# Nanobody variants against a Pseudoclavibacter diphosphokinase

Target, 2-amino-4-hydroxy-6-hydroxymethyldihydropteridine diphosphokinase from an unclassified Pseudoclavibacter: MNENSQPSASRAAVIALGSNLGDTGATLQAAVRDLGATAGITVERMSRIHETVAVSLDGPDPSRPRFANAVALISTTLEPLPLLHALQAIEQRHHRRRDVRWGDRTLDLDIVDIPGVRLQTAELTVPHVRAAERDFVLAPWAEIDPTATLSGTPIVELLARVRSEGQES

Starting nanobody: EVQLVESGGGVVQPGGSLRLSCAASGSIFSYSDMAWYRQAPGKQRELVALIYRSGGTDSADSVKGRFTISRVNAKDTVYLQMNSLRPEDTALYYCYMLEGMFGSELEYWGQGTLVTVSS

A model of the two together, with the target as the first chain:
């Protein structure tokens, strides 16, 4: 028996989805279908879609279009960089509007975490550097995987931390 | 702690070329969309060219065919190649970065680099 006779190992990954342009709910549903149609990706769960206030450098900014956000738990046989490229290909299929105002996003797909993987390269950082700072990632993630950890810290604790900091003047 | 530092501006004759560079620090450059804006004296700041994190680009009609935006993620750097420069391209050119991870719109601006096109 040799190593090459076995299928590639499958691993868990956490994908964040976001959109603030057009029919955002339909866009996120289509993106999840595209994920599941990608060779080497199986979608295990998807959170409900959360509507969130855009966050600027000065904090939440309700004058900006609101985002639709969700998290998907996937199983994948793809290595991290090929996985990123697959996500980017899906994003490209949804960035077809030439008249989109600069700053509005049809679809963002980001790798939040791949348990057991730590990477820091010019193209990809795992876990995502912003994951611990964003309730619009942590809330939908905790909804579908409340016992998950990010770098050893329970994500429900991270979510509580972010929400308490966001409430201060 | 994100900083954007432009360089490459200067004085050039009509028809000449310049290449602007913008080096980013303190951010995950590969997750950001980048753009160049310009502001001529007495005018509003306007978009010149943009490049998405996925590599797609667009530019203002007034510079199409003359200016090309590009990026090198390994260097955390975005470039603006400006050819066939005209006096009306004279402006302060600003680097702009949008770190827009799914619900955040963190906008950063450089200090600007001056381009003067004169005979």
């Amino acid at each position: 028996m040799n190593e090459n006779s076995q299928p590639s190992a499958s691993r868990a990954a956490v994908i964040a989805l976001g959109s603030n342009l057009g029919d955002t709910g339909a866009t996120l549903q289509a993106a999840v279908r595209d994920l599941g149609a990608t060779a080497g990706i199986t979608v295990e769960r998807m959170s409900r879609i959360h509507e969130t206030v855009a966050v600027s450098l000065d904090g939440p900014d309700p004058s900006r279009p609101r985002f639709a956000n969700a998290v998907a738990l996937i199983s994948t046989t793809l290595e991290p960089l090929p996985l990123l490229h697959a996500l980017q290909a899906i994003e490209q299929r949804h960035h077809r509007r030439r008249d989109v105002r600069w700053g509005d996003r049809t679809l963002d797909l980001d790798i939040v975490d791949i348990p057991g993987v730590r990477l820091q390269t010019a193209e990809l950082t795992v876990p995502h550097v912003r994951a611990a700072e964003r309730d619009f990632v942590l809330a939908p993630w905790a909804e579908i995987d409340p016992t998950a950890t990010l770098s050893g810290t329970p994500i429900v604790e991270l979510l509580a931390r972010v929400r308490s900091e966001g409430q201060e003047s | 702690e994100v900083q954007l530092v432009e360089s490459g501006g200067g004085v050039v004759q009509p028809g000449g070329s310049l290449r602007l560079s913008c080096a980013a620090s303190g951010s995950i450059f590969s997750y950001s969309d980048m753009a160049w804006y310009r502001q001529a004296p007495g005018k509003q700041r306007e978009l010149v060219a943009l490049i998405y994190r996925s590599g797609g680009t667009d530019s203002a009609d007034s510079v199409k065919g003359r200016f090309t935006i590009s990026r090198v993620n390994a260097k955390d750097t975005v470039y603006l190649q400006m050819n066939s420069l005209r006096p009306e391209d004279t402006a302060l050119y600003y680097c702009y970065m949008l770190e827009g991870m799914f619900g955040s719109e963190l906008e950063y601006w450089g200090q600007g680099t001056l381009v003067t096109v004169s005979s």

The modelled site combined strand residues such as target Asp108 and Asp110, helical Glu91 and Gln92, and loops carrying Trp102, Arg105 and His128. All three binder CDRs made contact. Every structure and effect reported here was computed, not measured. Numbering is sequential along each chain.

## 1. Ser30Trp

Ser30Trp was predicted to be unfavorable for binding. In CDR1, serine had hydrogen-bonded to the backbone of target Ala122 and Glu123. Tryptophan added packing on target Leu84, Leu124 and Thr125, which apparently did not repay the lost bonds. The starting design remained the running best.

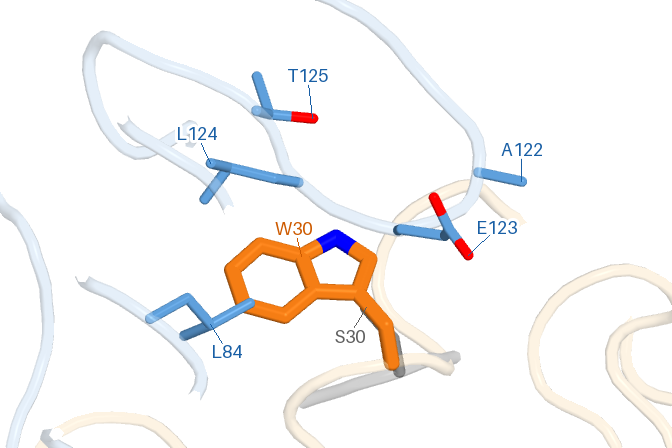
Ser30Trp near target Ala122 and Glu123, with the old side chain gray, the new one orange and target residues blue. Each close-up shows one of several predicted models, with close polar atoms joined by dashes; the description keeps to bonds found in a majority of the models.

## 2. Phe102Leu

With Phe102Leu, the binder was expected to bind about as tightly, and the replacement was not kept. This CDR3 residue still packed on target Ala16, Phe136 and Val137, exchanging Asp110 for Arg134. The largely hydrophobic patch apparently did not require an aromatic partner.

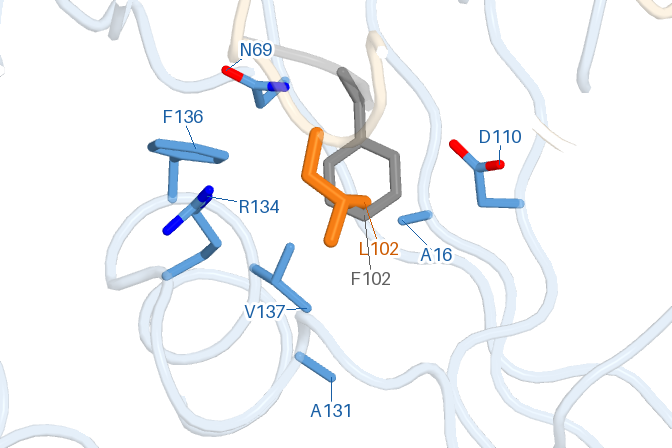
Phe102Leu near target Ala16, Phe136 and Val137.

## 3. Tyr52Gly, Arg53Gln, Tyr96Trp

With Tyr52Gly, Arg53Gln and Tyr96Trp, the modelled complex seemed far more loosely bound, and the set was dropped. In CDR2, Tyr52 had lacked steady contacts, while Arg53 had formed salt bridges with target Glu91, Asp108 and Asp110. CDR3 Tyr96 had rested on target Trp102. Losing the positive charge was a plausible cause, but the variant had no reliable placement to examine.

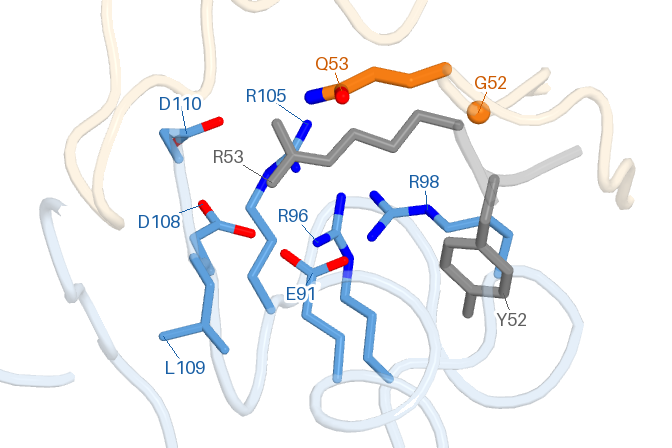
Arg53Gln and Tyr52Gly with target Glu91, Asp108 and Asp110.

## 4. Tyr108Trp

Modelled with the target, the Tyr108Trp variant was seemingly no different as a binder, and was not retained. Both rings lay against target Leu57 at this CDR3 position, so the larger one apparently added little.

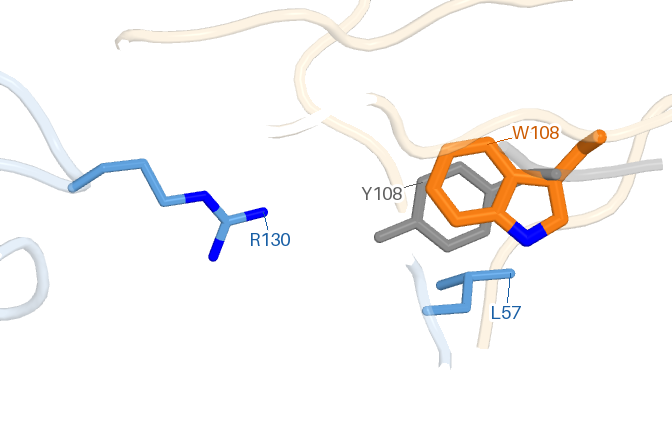
Tyr108Trp with target Leu57 and Arg130.

## 5. Gly56Val

Recognition of the target was predicted to improve with Gly56Val. The CDR2 glycine had made no steady contact, whereas valine packed on target Gln92, probably supplying a close fit against the helix. This variant became the running best.

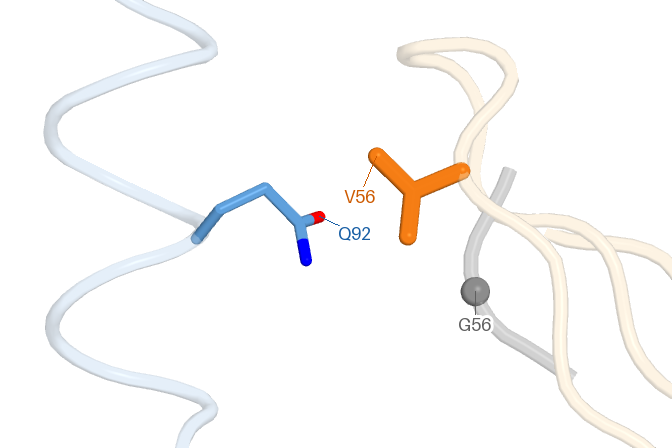
Gly56Val beside target Gln92.

## 6. Arg53Lys, Val56Leu, Leu98Thr

The Arg53Lys, Val56Leu and Leu98Thr variant was predicted to bind far less tightly than the running best, and was discarded. Lysine kept the salt bridge to target Asp110 but lost arginine's links to target Glu91 and the Leu109 backbone. Leu56 only grazed target Gln92 and His95, while CDR3 residue 98 switched from target Gly103 to Trp102. Charge alone may not substitute for arginine's branched bonding group, though no replacement was isolated.

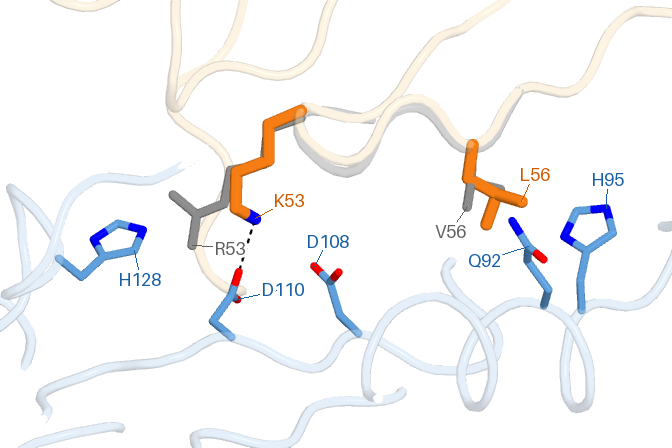
Arg53Lys and Val56Leu near target Gln92 and Asp110, with the old binder laid onto the new pose.

## 7. Tyr31Leu, Ser54Asp, Gly103Lys

Tyr31Leu, Ser54Asp and Gly103Lys together had a strongly unfavorable predicted effect and were dropped. CDR1 Tyr31 had packed on target His128, CDR2 Ser54 had hydrogen-bonded to target Gln92, and CDR3 Gly103 had lacked steady contacts. The variant could not be placed with confidence, leaving the cause unresolved.

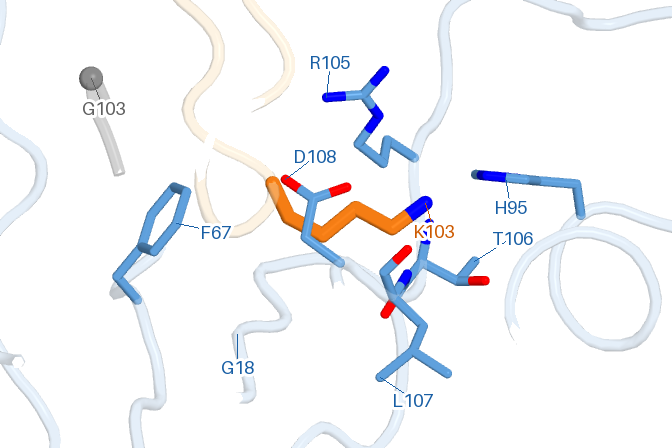
Gly103Lys near target Phe67, Arg105 and Asp108, with the variant laid onto the earlier design's pose.

## 8. Gly100Lys

With Gly100Lys, the binder was expected to bind far more tightly. The CDR3 glycine had only brushed target Arg105 and Asp108. Lysine packed on target Phe67 and Asp108 and hydrogen-bonded to target Asn20 and the Arg105 backbone. Its long chain and polar tip seemingly suited an underfilled space. This became the running best.

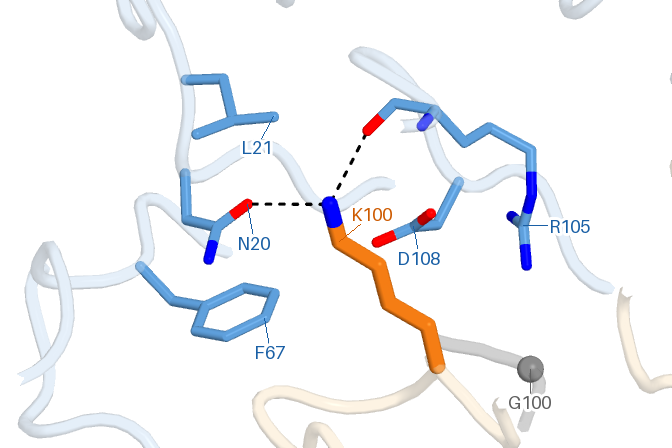
Gly100Lys with target Asn20, Phe67, Arg105 and Asp108.

## 9. Leu50Tyr, Tyr52Leu, Gly103Met

With Leu50Tyr, Tyr52Leu and Gly103Met, the computed complex seemed much looser, and none was kept. In CDR2, Tyr50 retained target Trp102 but lost target Gly103, and Leu52 gave up target His95, Gly103 and Arg105 for Trp102. Met103 packed around target Gly18 and Phe67 but lost glycine's backbone bond to target Val55. Binder Asp33 also lost its salt bridge to target Arg105. Any of these changes could have contributed.

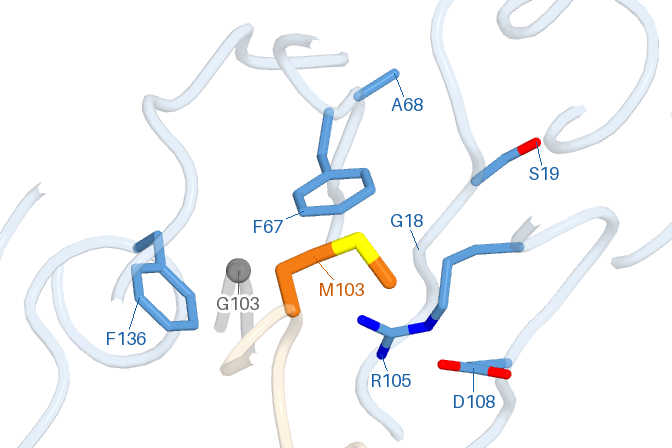
Gly103Met near target Gly18, Ser19 and Phe67.

## 10. Ile28Val, Ser32Asn, Phe102Ala

The modelled Ile28Val, Ser32Asn and Phe102Ala variant was seemingly a stronger binder and became the running best. In CDR1, residue 28 stayed against target Val129, and residue 32 still had no steady contact. Ala102 touched only target Phe136, while binder Met101 gained target Asp110 and Val137, both previously contacted by phenylalanine. Binder Tyr31 exchanged a bond to the target Thr125 backbone for one to Val129. The smaller residue may have let CDR3 repack, but the gain belonged to the whole set.

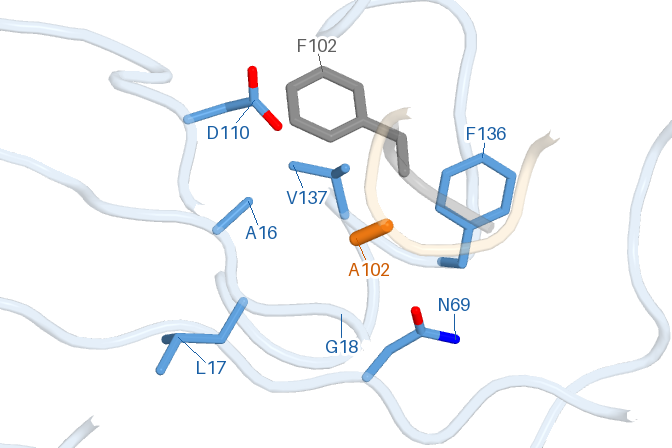
Phe102Ala near target Asp110, Phe136 and Val137.

## 11. Tyr108Ile

Recognition was predicted to deteriorate sharply with Tyr108Ile, which was not adopted. Isoleucine still packed on target Leu57, so the local contacts did not explain the loss. Since tryptophan had been tolerated, an aromatic ring may help support the binder's loop.

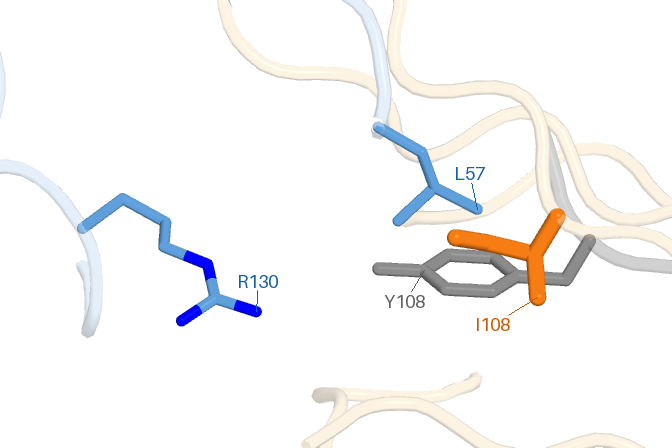
Tyr108Ile with target Leu57 and Arg130.

## 12. Arg53Asn

The Arg53Asn variant was predicted to bind much less tightly than the running best, and was set aside. Asparagine touched target Gln88 and hydrogen-bonded to Glu91, but lost both salt bridges and the bond to the target Leu109 backbone. These acidic residues probably favored arginine's reach and charge, despite the nearby positive target Arg105.

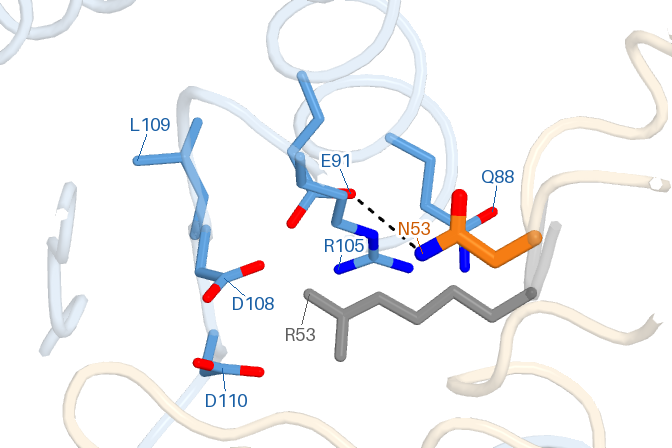
Arg53Asn with target Gln88, Glu91 and Asp110.

## 13. Gly103Lys

Gly103Lys alone was predicted to be strongly unfavorable and was not carried forward. Lysine kept the backbone bond to target Val55 and gained packing and a salt bridge with target Asp135. However, the bond to target Asn69 disappeared and the binder shifted. The original fit probably depended on glycine's small size or backbone flexibility.

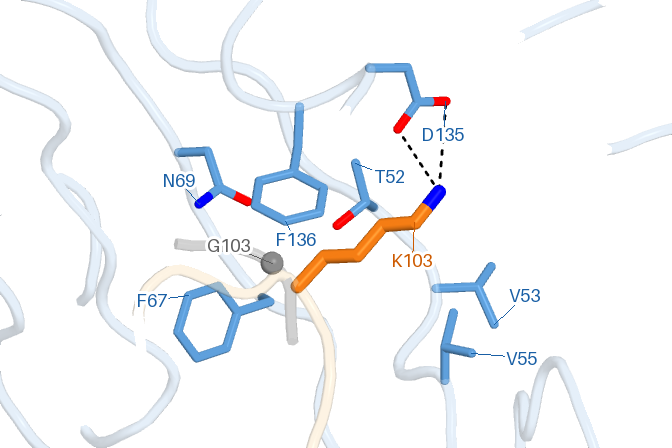
Gly103Lys with target Val55, Asn69 and Asp135.

## 14. Ser54Leu

With Ser54Leu, the binder was expected to bind far less tightly, leaving the running best unchanged. Leucine still packed on target Gln88 and Gln92 but could not reproduce serine's hydrogen bond to Gln92. Binder Tyr31 also lost target Val129. This polar helix face seemed to favor a small hydroxyl-bearing residue.

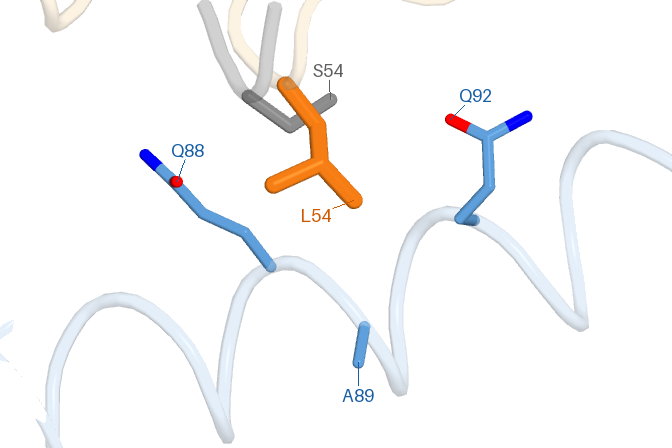
Ser54Leu beside target Gln88 and Gln92.

## 15. Tyr31Thr, Lys100Ile, Gly103Ala

With Tyr31Thr, Lys100Ile and Gly103Ala, the modelled complex seemed more loosely bound, and the set was dropped. Thr31 lost target Thr125 and Val129 and scarcely reached His128. Ile100 packed on target Arg105 and Asp108 without lysine's hydrogen bonds. Ala103 packed on target Phe67, Asn69 and Phe136 but lost glycine's backbone bonds. Each sacrificed hydrogen bonding, though their individual costs were unknown.

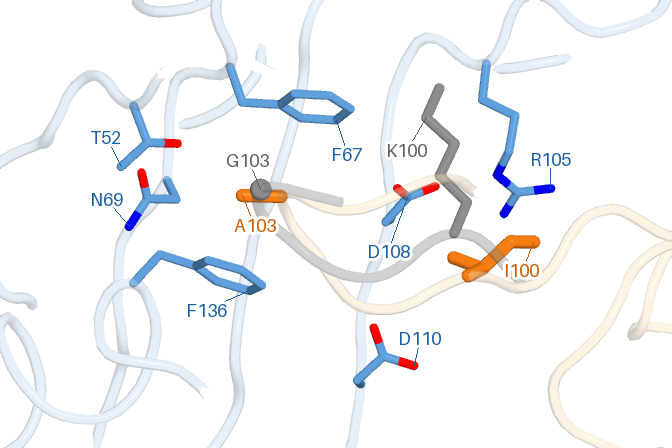
Gly103Ala and Lys100Ile near target Phe67, Asn69 and Asp108.

## 16. Ser54Lys

The modelled Ser54Lys variant was seemingly a much weaker binder and was not kept. Lysine packed on target Gln88 and Ala89 but lost contact with Gln92, and binder Tyr31 again left target Val129. As with leucine, extra bulk and the missing hydrogen bond were likely causes.

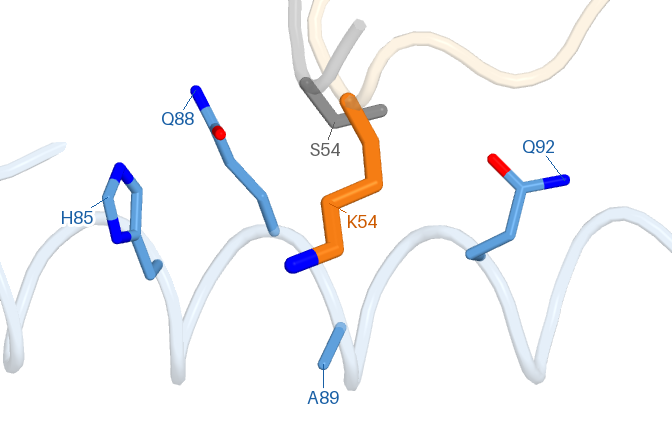
Ser54Lys beside target Gln88, Ala89 and Gln92.

## Final design and the target's preferences

The best design overall, from variant 10, carried Ile28Val, Ser32Asn, Gly56Val, Gly100Lys and Phe102Ala. Its interface was confidently modelled, and it was predicted to bind far better than the start.

Final sequence: EVQLVESGGGVVQPGGSLRLSCAASGSVFSYNDMAWYRQAPGKQRELVALIYRSGVTDSADSVKGRFTISRVNAKDTVYLQMNSLRPEDTALYYCYMLEKMAGSELEYWGQGTLVTVSS

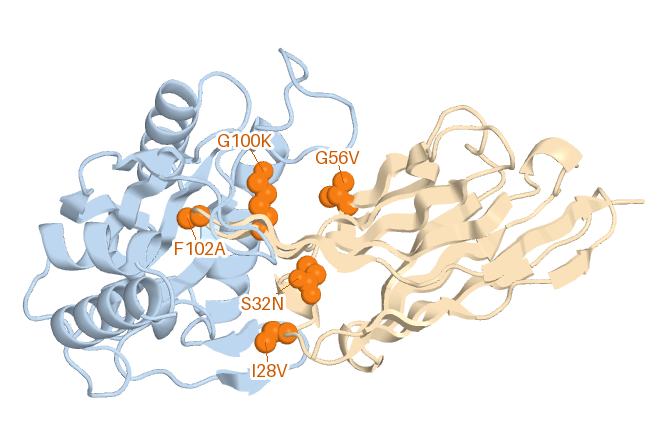
The final complex, with the target pale blue, the binder pale orange and side chains differing from the start as orange spheres.

In CDR2, the predictions favored Arg53 bridging target Glu91 and Asp110, with a small polar Ser54 and a compact hydrophobic Val56 against target Gln92. In CDR3, they favored Lys100 reaching target Asn20 and the Arg105 backbone, glycine at 103, and an aromatic residue at 108 over target Leu57. Binder position 102 did not need a ring.

The final model also held salt bridges from binder Asp33 to target Arg105, Glu99 to target Arg130, and Glu105 and Glu107 to target Arg64, all untested by replacement. Binder Tyr31, against target His128 and Val129, was never varied alone.

The predictions argued against replacing binder Arg53, enlarging Ser30, Ser54 or Gly103, and trading hydrogen bonds for bulk.